# Side-chain replacements in a nanobody against MftB

The target was the mycofactocin system protein MftB from an unclassified Sanguibacter.

Target sequence: MSYVLNPSLEIVEAEGGGIALDKKSGAYLQLNPLGFTVLQAMIDGRSLAEIHDDLVQEFPEQAGRIGADLDALEQDLLARSVVKKARR

Starting nanobody, numbered sequentially along the chain: QVQLQESGGGLVAAGGSLRLSCAASGNTSSIIATGWYRQAPGKERELVASIIAGVLTNYADSVKGRFTISRDNAKNTVYLAMASLKPEDTAVYYCAADVRYSGGRFGIGDGEYDYWGQGTQVTVSS

Modelled complex:
Amino acid sequence: MSYVLNPSLEIVEAEGGGIALDKKSGAYLQLNPLGFTVLQAMIDGRSLAEIHDDLVQEFPEQAGRIGADLDALEQDLLARSVVKKARR
Amino acid sequence: QVQLQESGGGLVAAGGSLRLSCAASGNTSSIIATGWYRQAPGKERELVASIIAGVLTNYADSVKGRFTISRDNAKNTVYLAMASLKPEDTAVYYCAADVRYSGGRFGIGDGEYDYWGQGTQVTVSS
């Protein structure tokens, strides 16, 4: 499963996280540093399973929560139309 | 924990120019976005321009090409340069700021302007 960024959004990495801006409305979202890293990996074509494994390796003491937290982030990004699921 | 002070308003003839300033104080390092709003009598407050993460700018269609937003990080000040002013630009102009979101492991949240200045009047005479 892969994802594409909603084409109406412009994203930028910022100190302390990232920003997704809808240039037509001026509305924007803030993402914290780890959330922005995950978004970038998703739109770069990484699967959630690959991202999960990388995060567990980086943060082994938090491994039990990473899967649920990633699923929640994916659902939030889809619900807000930040990303769309892409064809293989 | 953030205070905003607008300045630079006044009376100007149509076709003229003004530059508004929004000086920030307090916990200014937390500011991620600054916006300029305006409200004319009997109308709703509307976003005019914003600068987000110091680099992303956005403008209402009614001011594109005439207004420019910019930031001087050393002075903690955001400017709105207004050119080719029209009587329709007459309003109280407000500066507003949003601060960094810090929730959860993968926190995501809507940008919201929680801090507001008291406003500066701009009047464009015909």

All structures and binding effects described here were computed, not measured.

## I108W

Binder I108, in CDR3, packed against target L31, D76 and R80. With tryptophan there, the target was predicted to be held far more weakly than by the starting design, the initial reference. No reliable pose emerged, perhaps because the indole was too bulky.

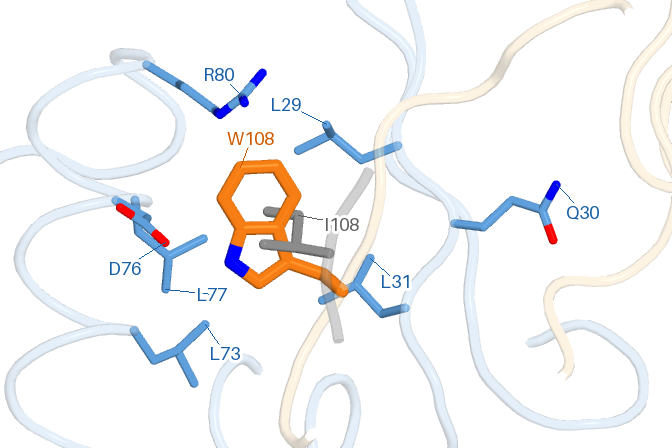
I108W (old side chain gray, new orange) is shown with target L31, D76 and R80 (blue). Here and below, any dashes link polar atoms that lie close in one sampled model; the text goes by what most predictions agree on, which may be fewer bonds.

## I32R, L56R and G109S

Binder I32 (CDR1) touched target Q30, G109 shared a backbone hydrogen bond with Q30, and L56 (CDR2) covered target E10, V12, I19 and L21. This variant performed worse than the reference in prediction. R32 added a bond to the target's E15 backbone and S109 kept its bond, but R56 retained only L21. Charge may have suited this largely nonpolar patch poorly.

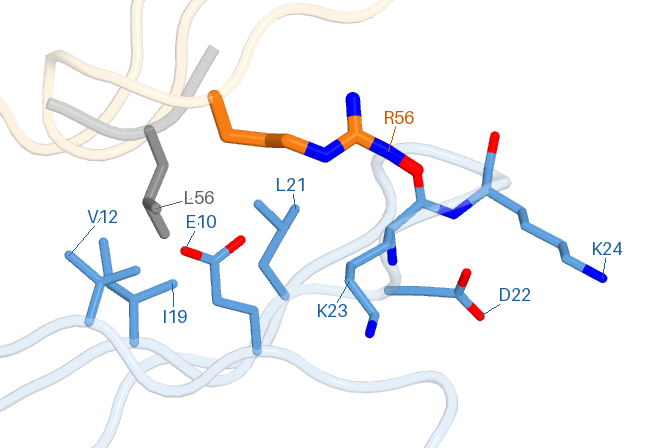
L56R is shown with target E10, V12, I19 and L21.

## Y113F

Binder Y113 rested against target Y28. Predicted affinity stayed about level, and the reference was retained. Phenylalanine made the same contact, suggesting that the hydroxyl contributed little.

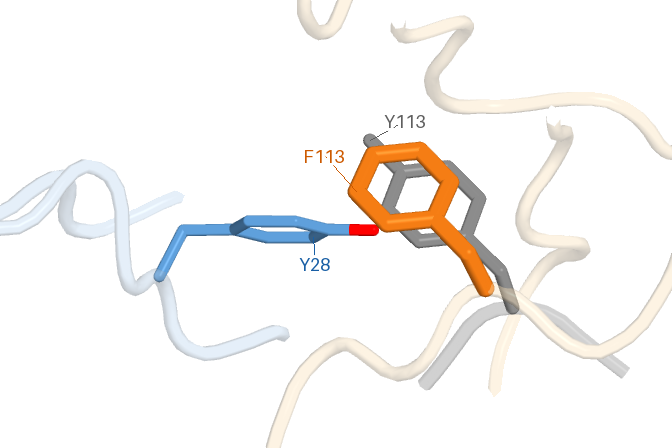
Y113F is shown with target Y28.

## N58Y and R105F

Binder N58 grazed the target loop around K23. R105 hydrogen-bonded to target Q62 and formed a salt bridge with D69, but lay near positively charged R65. With both replacements, the target was predicted to be held more tightly, making this the reference. Y58 packed against target K23, S25 and G26, and F105 against L34, F59, Q62, R65 and I66. Broader packing and relief of repulsion probably outweighed the lost salt bridge, though neither replacement was tested alone.

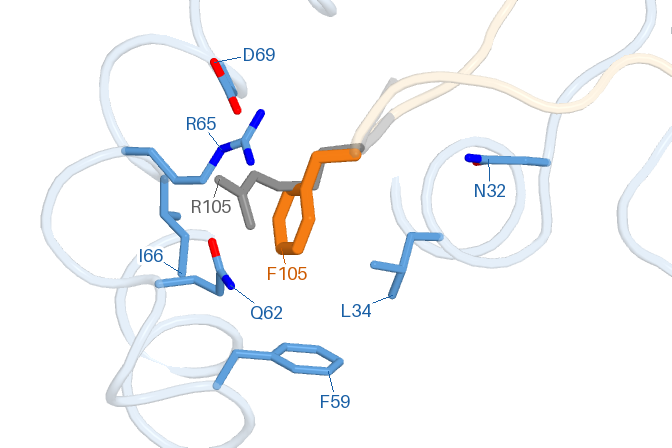
R105F is shown with target L34, F59, Q62, R65 and I66.

## A53L and R100K

Binder A53 lay at the fringe of target V12, A14 and I19, while R100 made a salt bridge and a hydrogen bond with target E15. The pair performed worse than the reference computationally. L53 reached A14 and I19, but K100 lost E15 and binder V55 lost V12. Lysine's shorter reach may have contributed.

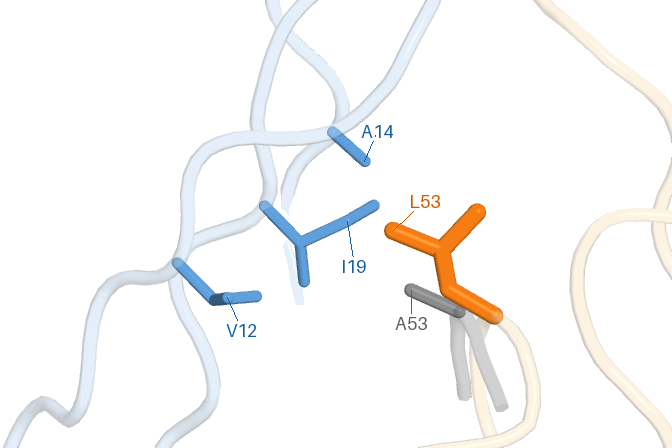
A53L is shown with target V12, A14 and I19.

## Y101R, I108L and D110N

In the reference, binder Y101 lay against target Q30, I108 touched L31 and L77, and D110 formed a salt bridge with R80. Predicted affinity rose, and all three replacements were carried forward. R101 kept only a backbone bond to Q30, N110 hydrogen-bonded to R80, and L108 contacted target L29, L31 and D76. Leucine's shape plausibly fitted better between strand and helix, although the individual effects were unresolved.

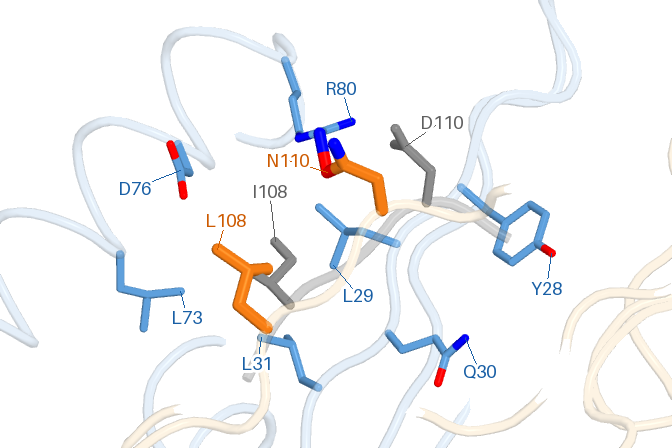
I108L and D110N are shown with target L29, L31, D76 and R80.

## A33F, Y58N and N110D

Binder A33 touched target Y28, Y58 covered L21 and the K23 loop, and N110 bonded to R80. With these replacements, a far weaker hold was predicted, without a credible pose. Since N58 and D110 had been accommodated earlier, crowding by F33 was a plausible but unproven cause.

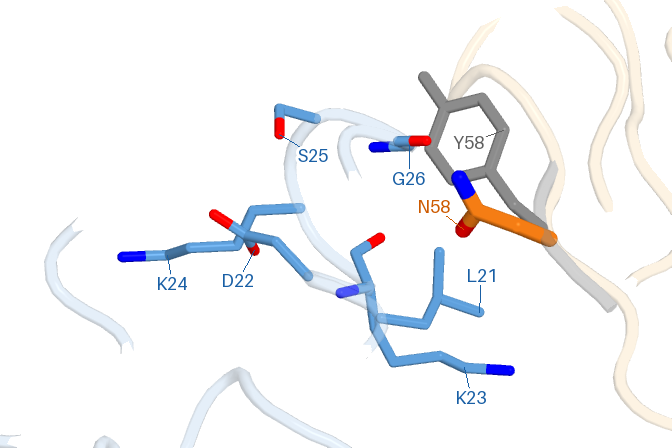
Y58N, laid onto the earlier design's pose, is shown with target L21, K23, S25 and G26.

## F105R and F106L

Binder F105 lay across target L34, F59 and I66, among others, while F106 nestled among the helical residues L34, G35, V38, L55, D69, L70 and L73. The variant performed far worse than the reference in the model. R105 packed only against L34 and Q62, and L106 lost G35, V38 and L55. Both changes probably left hydrophobic surface poorly covered.

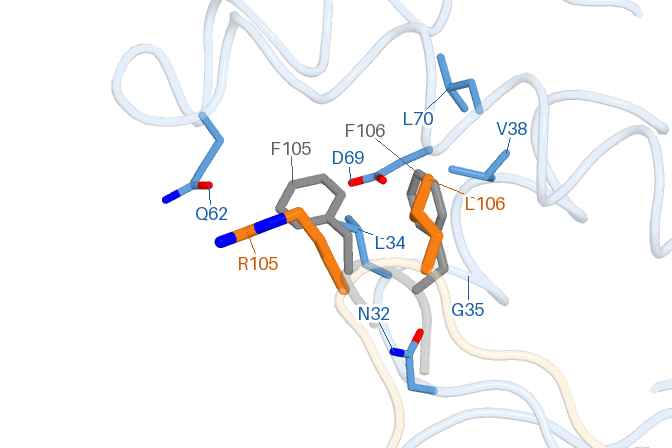
F105R and F106L are shown with target L34, G35, V38 and Q62.

## T57V and F105W

The backbone of binder T57 bonded to target K23, and F105 covered the patch around target F59. Computed affinity was essentially unchanged, so the reference stood. V57 lost the bond, while W105 preserved most of phenylalanine's contacts, suggesting room for either aromatic side chain.

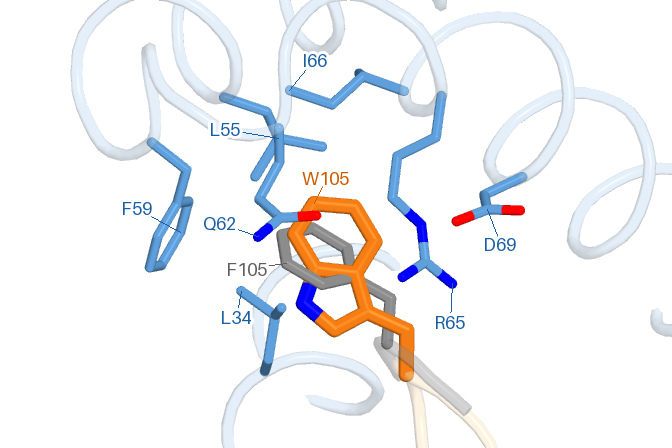
F105W is shown with target L34, F59, Q62 and I66.

## R101F

Binder R101 bonded to target Q30 through its backbone. With phenylalanine substituted, the target was expected to be held more weakly. F101 kept that bond and added packing against Q30, so the contacts did not explain the decline.

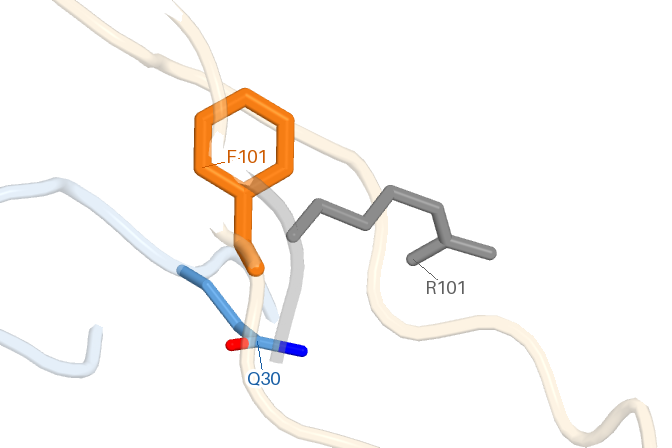
R101F is shown with target Q30.

## L108I

Binder L108 contacted target L29, L31 and D76. The isoleucine form performed worse than the reference in prediction. It packed only against target L73, suggesting that branching next to the backbone suited this site less well.

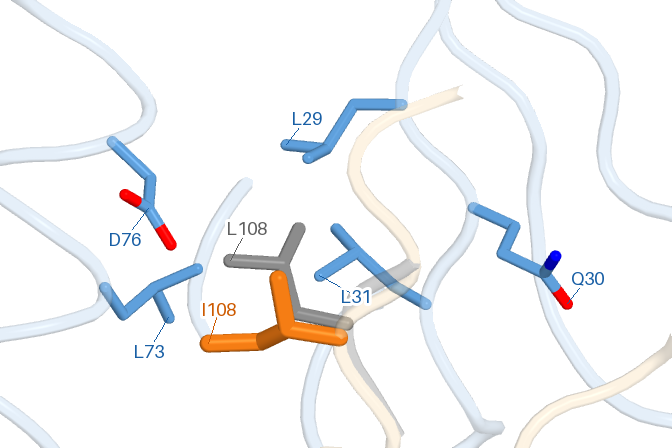
L108I is shown with target L29, L31, L73 and D76.

## I32L, F106Y and L108D

Binder I32 now touched target I19, F106 filled the helical pocket, and L108 lay beside target L29, L31 and D76. Predicted affinity fell steeply, and no dependable pose was found. A hydroxyl in the nonpolar pocket or a carboxylate beside D76 could each have been costly.

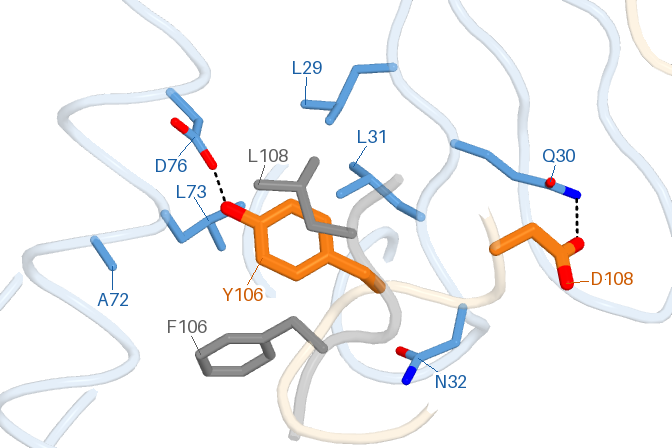
F106Y and L108D are shown with target L31, L73 and D76.

## L56V

Binder L56 spanned target E10, V12, I19 and L21. With valine in its place, the modelled hold on the target was far weaker. V56 lost E10 and I19, and binder I52 and V55 also lost contacts. Valine was apparently too short to support this cluster.

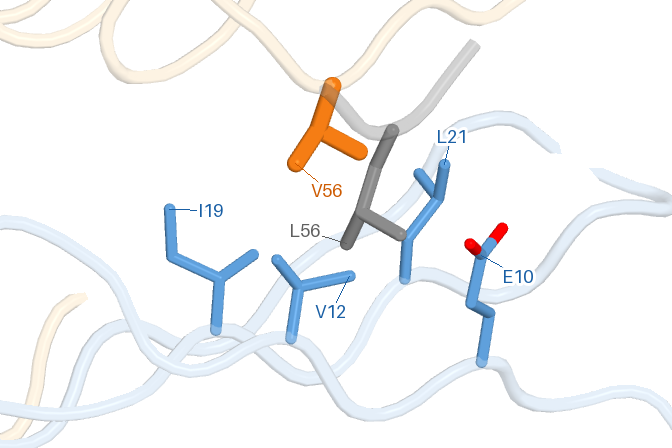
L56V is shown with target E10, V12, I19 and L21.

## G109V

Binder G109 paired with target Q30, backbone to backbone. The valine form was predicted to outperform the reference and replaced it. V109 preserved the bond and added packing against Q30, probably filling space that glycine had left empty.

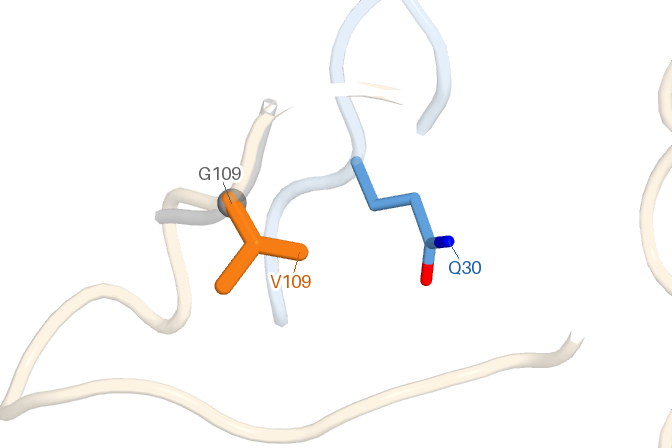
G109V is shown with target Q30.

## R100P, R101H and F106L

Binder R100 bonded to the target's E15 backbone, R101 bonded to Q30, and F106 occupied the helical pocket. Computed affinity dropped sharply. H101 kept its backbone bond, but P100 lost E15, and L106 again missed target G35, V38 and L55. An underfilled pocket was a likely contributor, though proline may also have strained the loop.

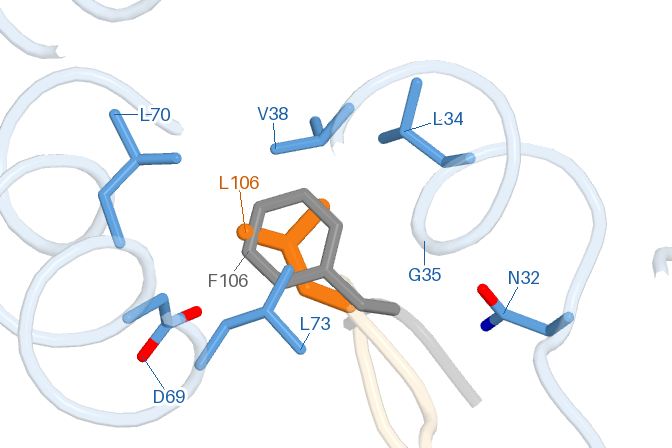
F106L is shown with target G35, V38, L55 and L73.

## V99G, L108I and N110A

Binder V99 made a backbone bond to target Q30, L108 touched L29, L31, L73 and D76, and N110 bonded to R80. With these replacements, the target was predicted to be held far more loosely. G99 kept its bond, I108 exchanged D76 for L77, and A110 lost the R80 bond. That loss and glycine's flexibility may have compounded the isoleucine penalty seen earlier.

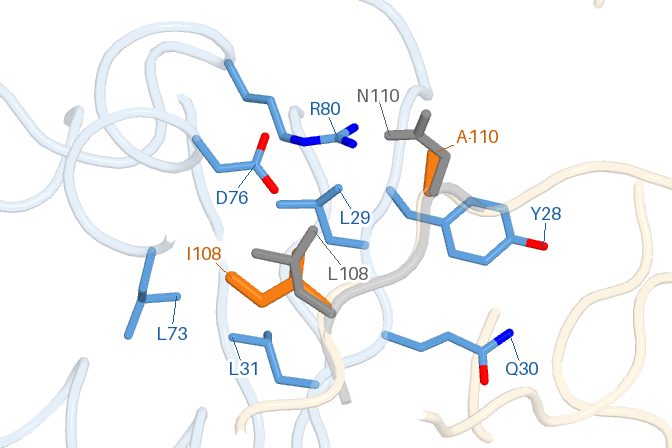
L108I and N110A are shown with target L29, L31, D76 and R80.

## L56Y and G107Q

Binder L56 covered the strand patch around target V12, while G107 made only glancing contact with Q30, L31 and N32. The pair performed far worse than the reference in the model. Q107 gained packing and backbone bonds with target N32, but Y56 touched only L21 and K23, and neighboring binder residues lost contacts. The ring probably fitted poorly where leucine had sat.

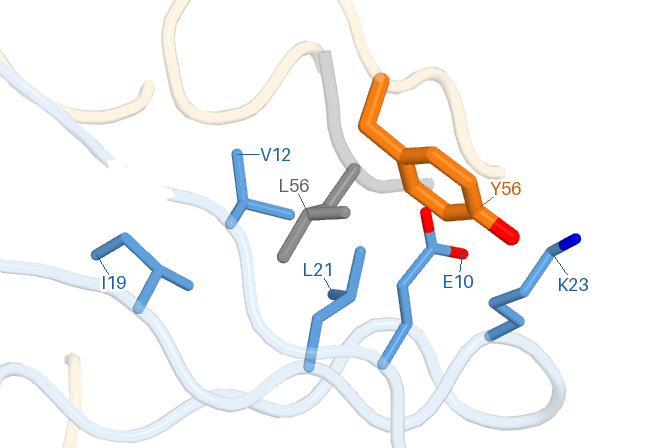
L56Y is shown with target E10, V12, I19, L21 and K23.

## The resulting design

The best design carried N58Y, Y101R, R105F, I108L, G109V and D110N. It was predicted to bind far better than the starting nanobody, with a confidently modelled interface.

Final sequence: QVQLQESGGGLVAAGGSLRLSCAASGNTSSIIATGWYRQAPGKERELVASIIAGVLTYYADSVKGRFTISRDNAKNTVYLAMASLKPEDTAVYYCAADVRRSGGFFGLVNGEYDYWGQGTQVTVSS

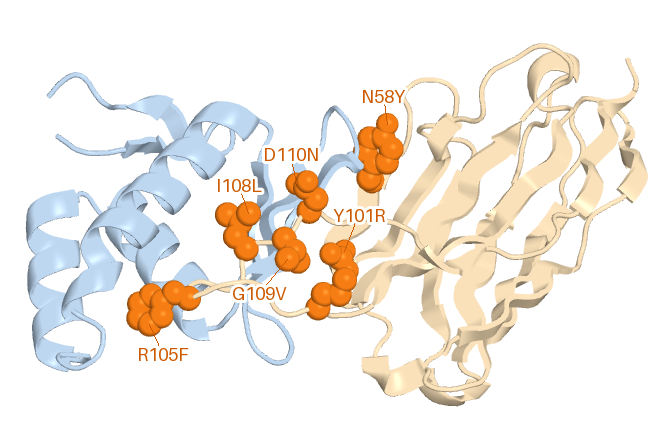
The final complex is shown with the target pale blue, the binder pale orange and the replaced side chains as orange spheres.

## What the predictions favor

The predictions favor hydrophobic side chains of the right shape, arranged around CDR3 backbone bonds to target Y28, Q30 and N32. The helical pocket favors phenylalanine at binder position 106, and the adjacent patch phenylalanine or tryptophan at 105. Leucine is preferred at 56, over target V12, I19 and L21, and at 108, beside L29 and L31. Valine at 109 adds packing against target Q30, while either tyrosine or phenylalanine at 113 suits Y28.

Less direct evidence supports binder Y58 against the target's K23 loop, R100 toward E15 and N110 toward R80. The predictions argue against valine at 56, tryptophan or isoleucine at 108, and phenylalanine at 101. From combined replacements, they also caution against arginine or tyrosine at 56, leucine or tyrosine at 106, aspartate at 108, and a bulky ring at 33.